Target, the FlgN protein from Eubacteriales: MSTLAELGEEYLAASVRLRLGIERLEARLATLERAEERLALEHDLRLLRQMQRETREVGEFVRHYYERGYYRNRKYTL

Starting nanobody: DVQLVESGGGLVQPGGSLRLSCAASGFELIDYFHGWFRQAPGKEREFIGGILGGDDFRYYAVSVKGRFTISRDNSKNTLYLQMNSLRPEDTAVYYCAAFDLDGEDPPGLYAYWGQGTLVTVSS

Predicted structure:
Amino acid sequence: MSTLAELGEEYLAASVRLRLGIERLEARLATLERAEERLALEHDLRLLRQMQRETREVGEFVRHYYERGYYRNRKYTL
Amino acid sequence: DVQLVESGGGLVQPGGSLRLSCAASGFELIDYFHGWFRQAPGKEREFIGGILGGDDFRYYAVSVKGRFTISRDNSKNTLYLQMNSLRPEDTAVYYCAAFDLDGEDPPGLYAYWGQGTLVTVSS
Repeated sequence: MSTLAELGEEYLAASVRLRLGIERLEARLATLERAEERLALEHDLRLLRQMQRETREVGEFVRHYYERGYYRNRKYTL
Repeated sequence: DVQLVESGGGLVQPGGSLRLSCAASGFELIDYFHGWFRQAPGKEREFIGGILGGDDFRYYAVSVKGRFTISRDNSKNTLYLQMNSLRPEDTAVYYCAAFDLDGEDPPGLYAYWGQGTLVTVSS
């Protein structure tokens, strides 16, 4: 079980790992000669890029909420 | 031989629950990014949630967070999707997939997809 801050960091870490994998597959795309293989990889890269963006946005949202909301709430309640 | 086989799809009423399984053979799920995707009629395939390799962290698309839970049984090399509070909008073919995001020198398939299992949520 993760705190809100730990959850945000885990999403951001996942988004970085996804980005690195995407970059490796983009490099592989440049070496593929068969059109069918290129189209399949391009389709899968679209899915992976969408996943990476969503994962990063969730992580950034949770971290931003933590930095602003958590500190503000602690200030008033502690 | 390498394959992913989904099972557990079917017809369920709104508010109901269903558990999907994805059995992997020929490779270890923990060596790959692996997760669940779905494709509703007339729509593009979308990500539901997944696990990055052997990590314990499971992450989910916003549309299913709080209702769906992913788990894995490493001894059976099987990924599960527990779906609760199902809605008609969850009707889709559900796929599991594994992606080799770490990159390996030998040529090979970067992705494995299952055949899909149909989930219908209808009153």

The site lies on the target's helices, where hydrophobic residues such as Leu18, Leu25, Leu41, Leu48 and Met51 sit among charged ones such as Arg17, Arg24, Arg28 and Asp44. Numbering runs sequentially along each chain, not by an antibody scheme. All structures and binding effects here are computed, not measured.

## Candidate 1

Would Phe57Trp in CDR2, with Leu109Trp in CDR3, improve the starting nanobody?

Prediction: No, it is a lateral move, and neither change is kept. Phe57 rests against target Leu7, Glu10 and Tyr11, and tryptophan trades Leu7 for Ala14 and Thr55. Position 109 goes from grazing target Arg28 to lying against Glu37. The larger rings seem to rearrange contacts without net benefit.

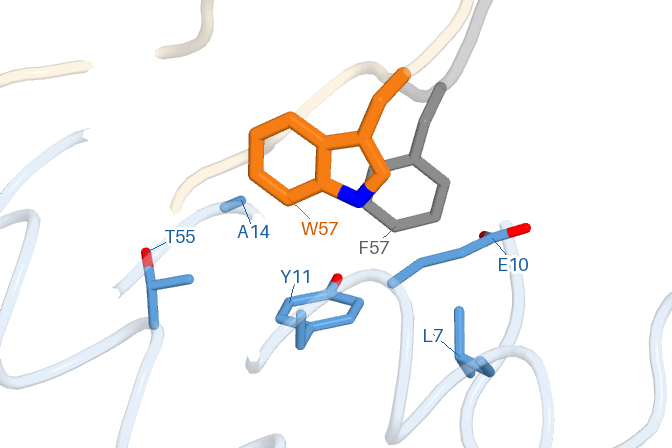
Phe57Trp near target Leu7, Glu10, Tyr11, Ala14 and Thr55, with the old side chain gray, the new one orange and target residues blue. Throughout, dashed lines are the polar contacts of just the one model drawn; the discussion ignores those that don't recur across predictions.

## Candidate 2

Do Leu101Asp and Tyr110Leu, both in CDR3, favor or disfavor binding?

Prediction: They strongly disfavor it and are dropped. Leu101 contacts target Leu18 and Gly21, while Tyr110 lies against target Leu25 and Leu41 and hydrogen-bonds to Asp44. The variant has no reliable placement, so its contacts are unknown. A charge in hydrophobic surroundings and the loss of the tyrosine could each contribute.

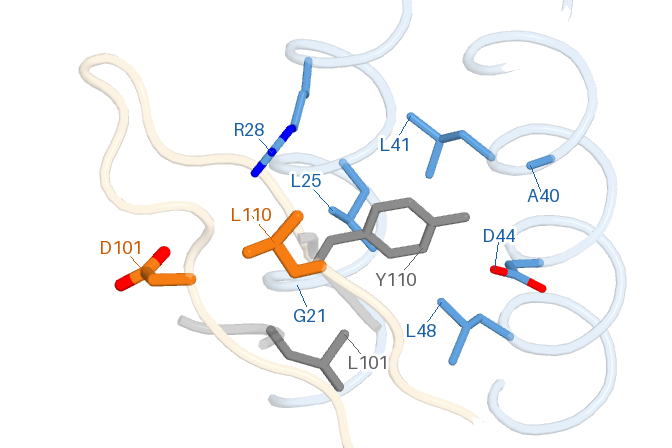
Leu101Asp and Tyr110Leu laid onto the earlier pose, near target Gly21, Leu25, Leu41 and Asp44.

## Candidate 3

With Asp102Glu in CDR3, would the binder hold the target more firmly?

Prediction: Yes, more firmly, and this becomes the best design so far. Both acids form a salt bridge with target Arg17, but the backbone of binder Gly103 now also hydrogen-bonds to target Arg24. Glutamate's extra methylene may let the loop settle while keeping the charges paired.

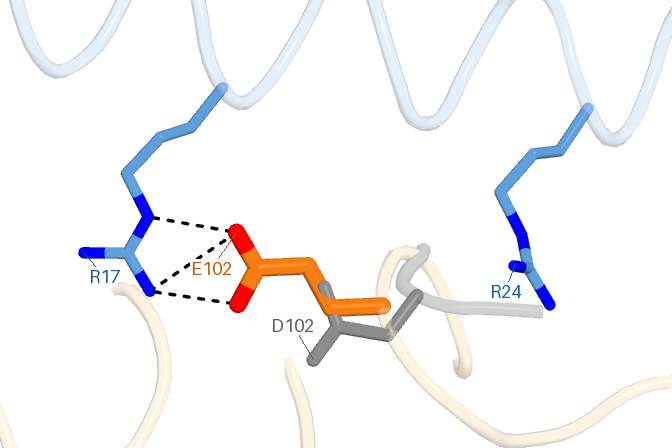
Asp102Glu with target Arg17 and Arg24.

## Candidate 4

How does a variant with Phe99Leu and Glu102Tyr in CDR3 bind, compared with the best design so far?

Prediction: Far more weakly, so both changes are discarded. Phe99 presses on target Asp44 and Leu48, and Glu102 pairs with target Arg17. No dependable pose emerges for the variant. Reduced packing, the missing charge or both could be responsible.

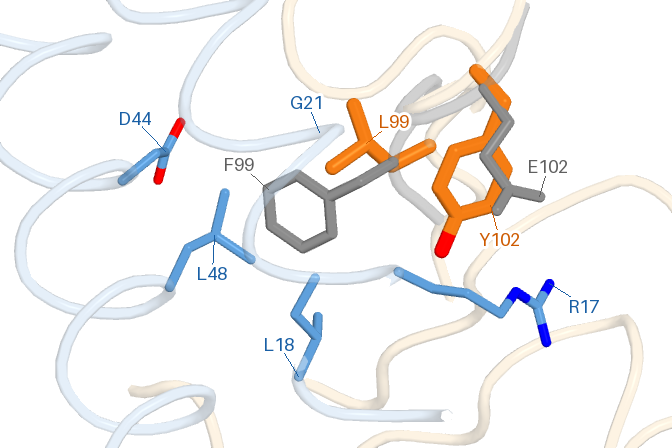
Phe99Leu and Glu102Tyr near target Arg17, Asp44 and Leu48.

## Candidate 5

Would adopting Tyr110Ala improve the binder?

Prediction: No, it is a setback, and tyrosine stays. Its ring spans target Leu25, Leu41 and Asp44, with a hydrogen bond to Asp44, whereas alanine reaches only Leu25. A methyl group is probably too small to cover this patch, and it offers the acid no partner.

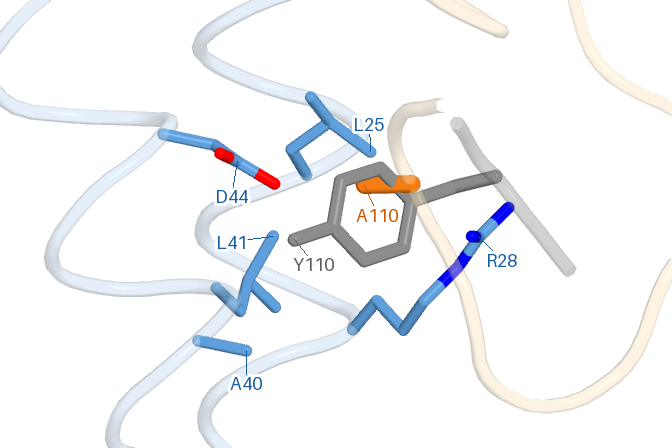
Tyr110Ala near target Leu25, Leu41 and Asp44.

## Candidate 6

Do Leu52Phe in CDR2 and Asp105Ser in CDR3 help or hinder binding?

Prediction: They help, and both are carried forward. Phe52 meets the same target residues as leucine, Ala14, Arg17 and Leu18, perhaps covering them more fully. Asp105 only brushes target Arg24, while Ser105 hydrogen-bonds to target Arg28 through both side chain and backbone. The binder loses its Glu102 salt bridge, along with backbone bonds from Gly103 to target Arg24 and from Gly108 to target Arg28. Neither change can be credited alone.

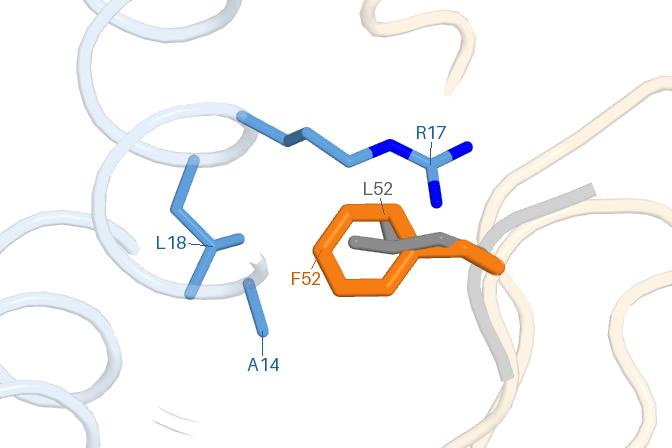
Leu52Phe with target Ala14, Arg17 and Leu18.

## Candidate 7

Would Asp55Gln in CDR2, together with Phe99Gly, give a firmer hold?

Prediction: No, a much looser one, and neither is kept. Glutamine lacks the charge that pairs Asp55 with target Arg17, and glycine removes the ring lying on target Asp44 and Leu48. Either loss could matter, but the modelled complex is too uncertain to show new contacts.

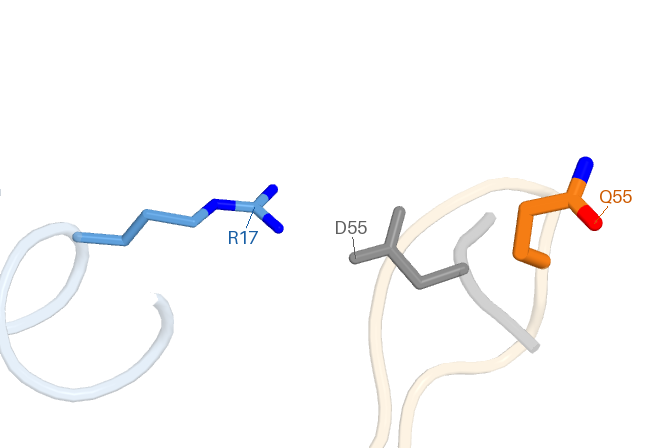
Asp55Gln laid onto the earlier pose, beside target Arg17.

## Candidate 8

How does binding with Asp55Trp and Tyr110Asn compare with the best design so far?

Prediction: It is far weaker, and the pair is set aside. Trp55 lies on target Ala13, Ala14 and Arg17 but forms no salt bridge. Asn110 still touches target Leu25 and Leu41 and bonds to Arg28, yet loses tyrosine's hydrogen bonds to Asp44 and the backbone of Ala40 and Leu41. Binder Tyr60 also loses its backbone bond to target Tyr11. The new contacts apparently cannot replace the old polar ones.

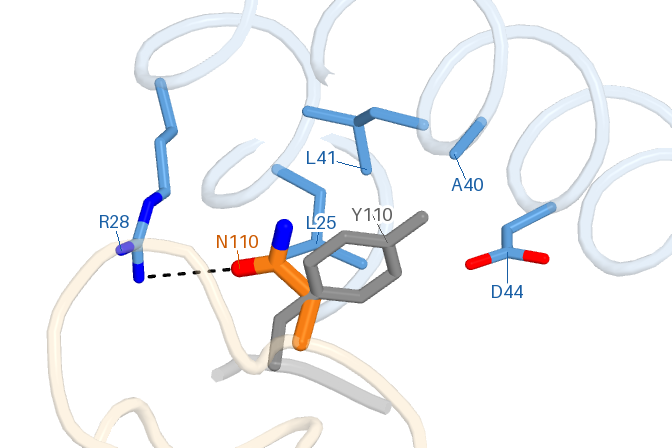
Tyr110Asn near target Leu25, Arg28, Ala40, Leu41 and Asp44.

## Candidate 9

Would switching to Pro107Val in CDR3 be an improvement?

Prediction: No, binding is about the same, and the best design so far stands. Proline only skims target Arg28 and Leu32, and valine makes no consistent contact. This side chain seems to contribute little directly to the interface.

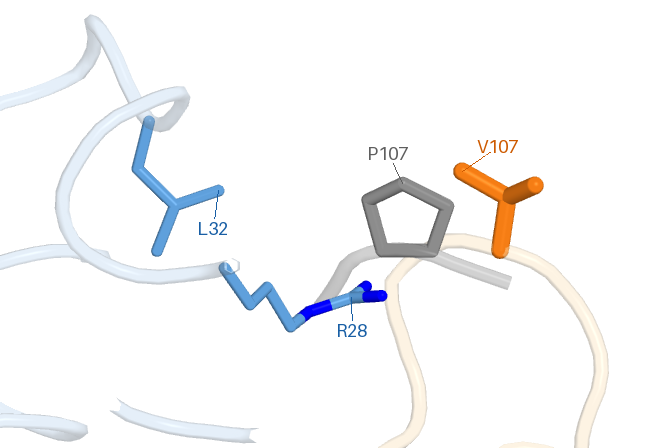
Pro107Val with target Arg28 and Leu32.

## Candidate 10

Does Phe57Ile favor or disfavor binding?

Prediction: It disfavors binding, so phenylalanine remains. Isoleucine keeps target Glu10 but loses Leu7 and Tyr11, although binder Arg58 gains a backbone hydrogen bond to that tyrosine. Since tryptophan is tolerated in candidate 1, a broad aromatic face probably suits this stretch of helix better than a branched chain.

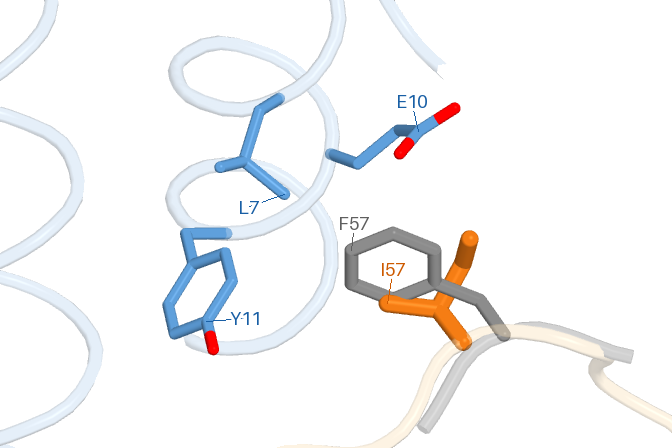
Phe57Ile with target Leu7, Glu10 and Tyr11.

## Candidate 11

With Leu101Ser, would the binder grip the target more firmly?

Prediction: No, far less firmly, and leucine is retained. Leu101 sits against target Gly21, and its backbone bonds to target Arg24. The serine variant cannot be placed with confidence. Glycine leaves a hollow on a helix surface, which leucine plausibly fills better than a small polar residue. Aspartate may face a similar problem in candidate 2.

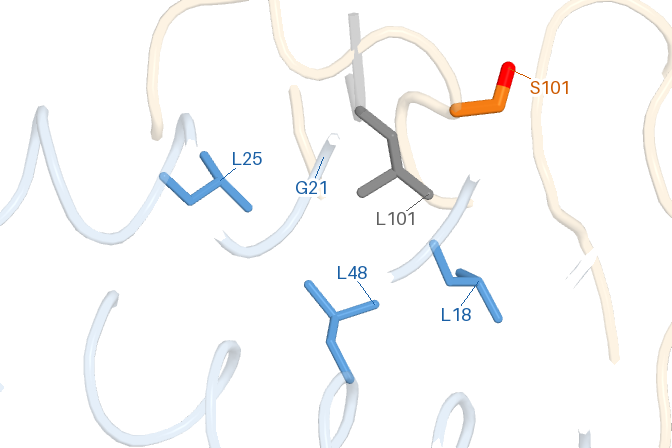
Leu101Ser near target Leu18, Gly21, Leu25 and Leu48.

## Candidate 12

How does a variant with Pro106Ser and Pro107Val in CDR3 bind, relative to the best design so far?

Prediction: More tightly, and both changes are carried forward. Neither new residue contacts the target consistently, and the backbone bond from position 106 to target Arg28 disappears. Elsewhere, target Arg17 gains a backbone bond from binder Gly53 and regains its salt bridge with Glu102. The binder loses the Glu44 salt bridge to target Arg46 and the Leu101 backbone bond to target Arg24.

Pro107Val alone is neutral in candidate 9, which points to Pro106Ser or the combination. Local contacts do not explain the gain, though removing the prolines may let the loop reposition.

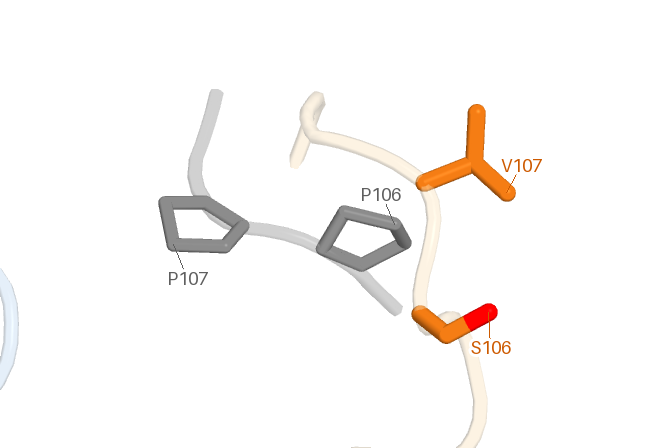
Pro106Ser and Pro107Val, with the old binder laid onto the new pose and no target residue close enough to draw.

## Candidate 13

Would Phe52Ile improve on the best design so far?

Prediction: No, it is a step back, and Phe52 stays. Both residues touch target Ala14, Arg17 and Leu18, but with isoleucine the neighboring Gly53 loses its bond to Arg17. New packing by binder Arg45 on target Leu47, and by binder Leu101 on target Leu18, apparently does not compensate. The flat ring may seat CDR2 better against the helix.

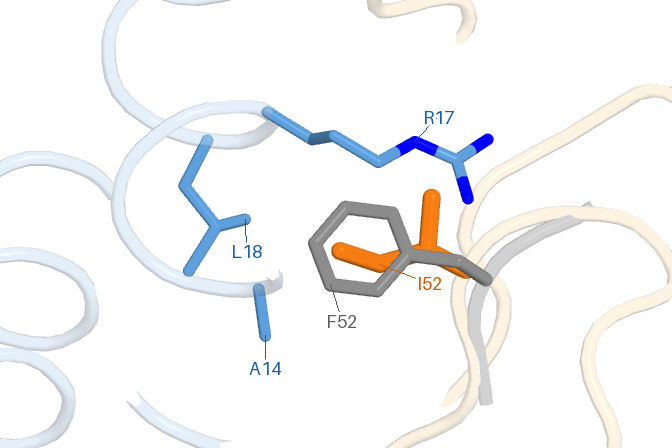
Phe52Ile with target Ala14, Arg17 and Leu18.

## Candidate 14

Do Phe52Leu in CDR2 and Gly108Glu in CDR3 work for or against binding?

Prediction: Strongly against, and neither is adopted. Leu52 keeps target Ala14 and Arg17 but loses Leu18. Glu108 merely grazes target Arg28, to which glycine makes a backbone hydrogen bond. Binder Gly53 and Leu101 also lose their contacts with target Arg17 and Leu48, respectively. Glycine may allow a loop shape that glutamate resists, but the two changes cannot be separated.

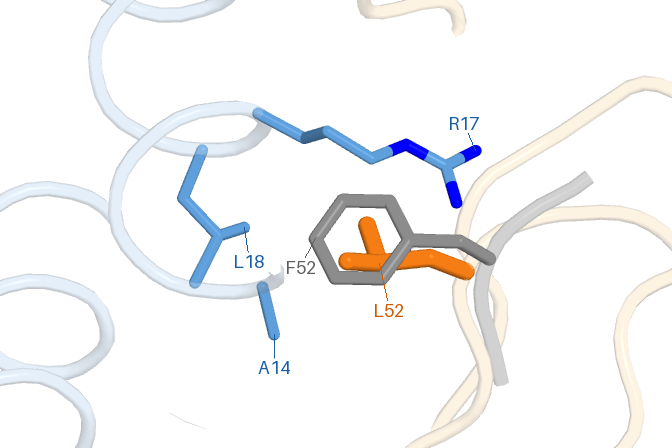
Phe52Leu with target Ala14, Arg17 and Leu18.

## Candidate 15

Would the binder hold on more firmly with Phe57Arg and Tyr110Phe?

Prediction: No, much less firmly, and both are dropped. Arg57 forms a salt bridge with target Glu10 but gives up packing on Leu7 and Tyr11. Phe110 lies against target Leu25, Arg28 and Leu41, but lacks tyrosine's hydrogen bonds to Asp44 and the backbone of Ala40 and Leu41. The missing ring at 57 and the missing hydroxyl at 110 are both plausible causes.

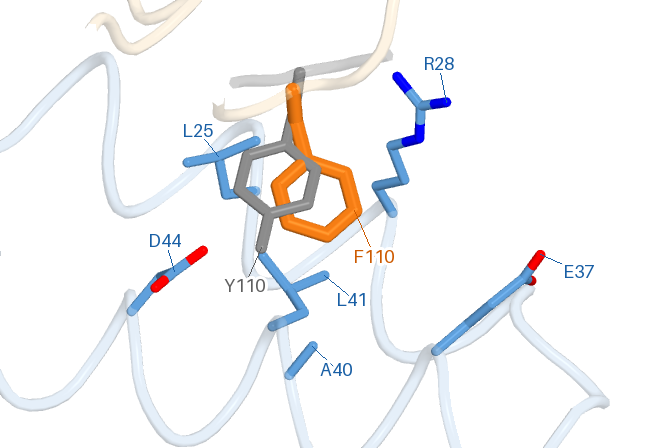
Tyr110Phe near target Leu25, Arg28, Ala40, Leu41 and Asp44.

## Candidate 16

How does Ala111Pro in CDR3 affect binding, compared with the best design so far?

Prediction: Binding is far weaker, so alanine stays. Alanine scarcely reaches target Asp44, while proline presses on both Leu41 and Asp44. Binder Leu101 and Leu109 gain backbone bonds to target Arg24 and Arg28, respectively. However, binder Phe99 leaves target Asp44, and binder Gly53 and Val62 lose their bonds to target Arg17 and Glu54. Proline's constrained backbone may shift the loop and disturb the wider fit.

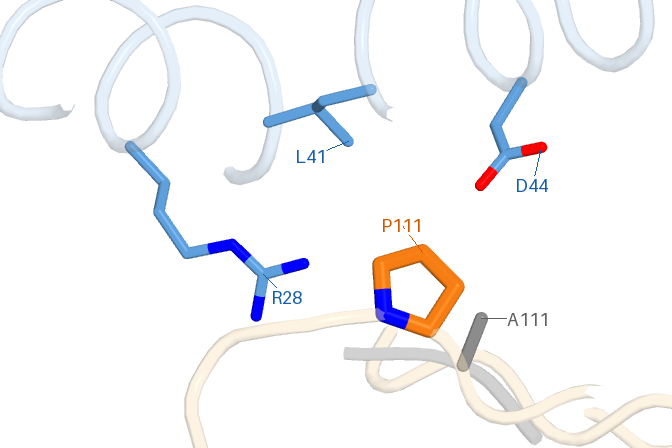
Ala111Pro with target Arg28, Leu41 and Asp44.

## Which design comes out best?

Candidate 12 does, carrying Leu52Phe, Asp102Glu, Asp105Ser, Pro106Ser and Pro107Val. It is predicted to bind far better than the start, with moderate confidence in the modelled interface.

Its sequence: DVQLVESGGGLVQPGGSLRLSCAASGFELIDYFHGWFRQAPGKEREFIGGIFGGDDFRYYAVSVKGRFTISRDNSKNTLYLQMNSLRPEDTAVYYCAAFDLEGESSVGLYAYWGQGTLVTVSS

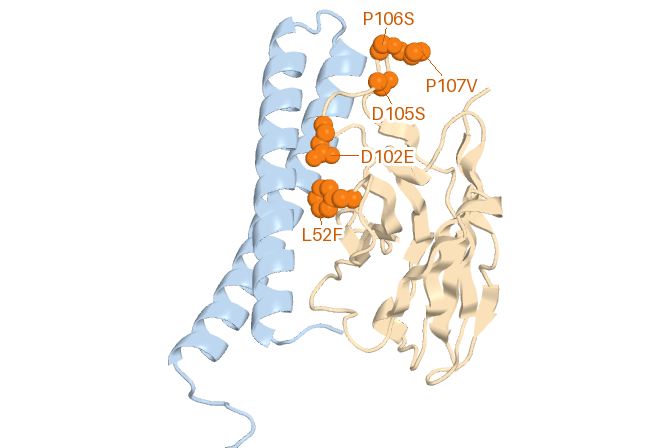
The whole final complex, with the target pale blue, the binder pale orange and side chains that differ from the start as orange spheres.

## What does this target want from a binder?

In CDR2, the predictions favor aromatic rings: Phe52 against target Ala14, Arg17 and Leu18, and Phe57 against target Leu7, Glu10 and Tyr11. In CDR3, they favor hydrophobic Leu101 over target Gly21, and Tyr110, which combines packing on target Leu25 and Leu41 with hydrogen bonding to Asp44.

Binder Asp55 and Glu102 pair with target Arg17, with glutamate preferred to aspartate at 102, and binder Phe99 covers target Asp44 and Leu48. The case for Asp55, Phe99 and Gly108 is less certain, because they change only alongside other residues. Binder Phe33, Phe37, Phe47 and Trp113 cover target Leu47 and Met51 but go untested.

The predictions argue against shrinking the side chains at 52, 57, 101 and 110, and against proline at 111, while favoring replacement of the proline pair at 106 and 107. They also caution against accepting a new salt bridge or extra local packing at the expense of these established contacts.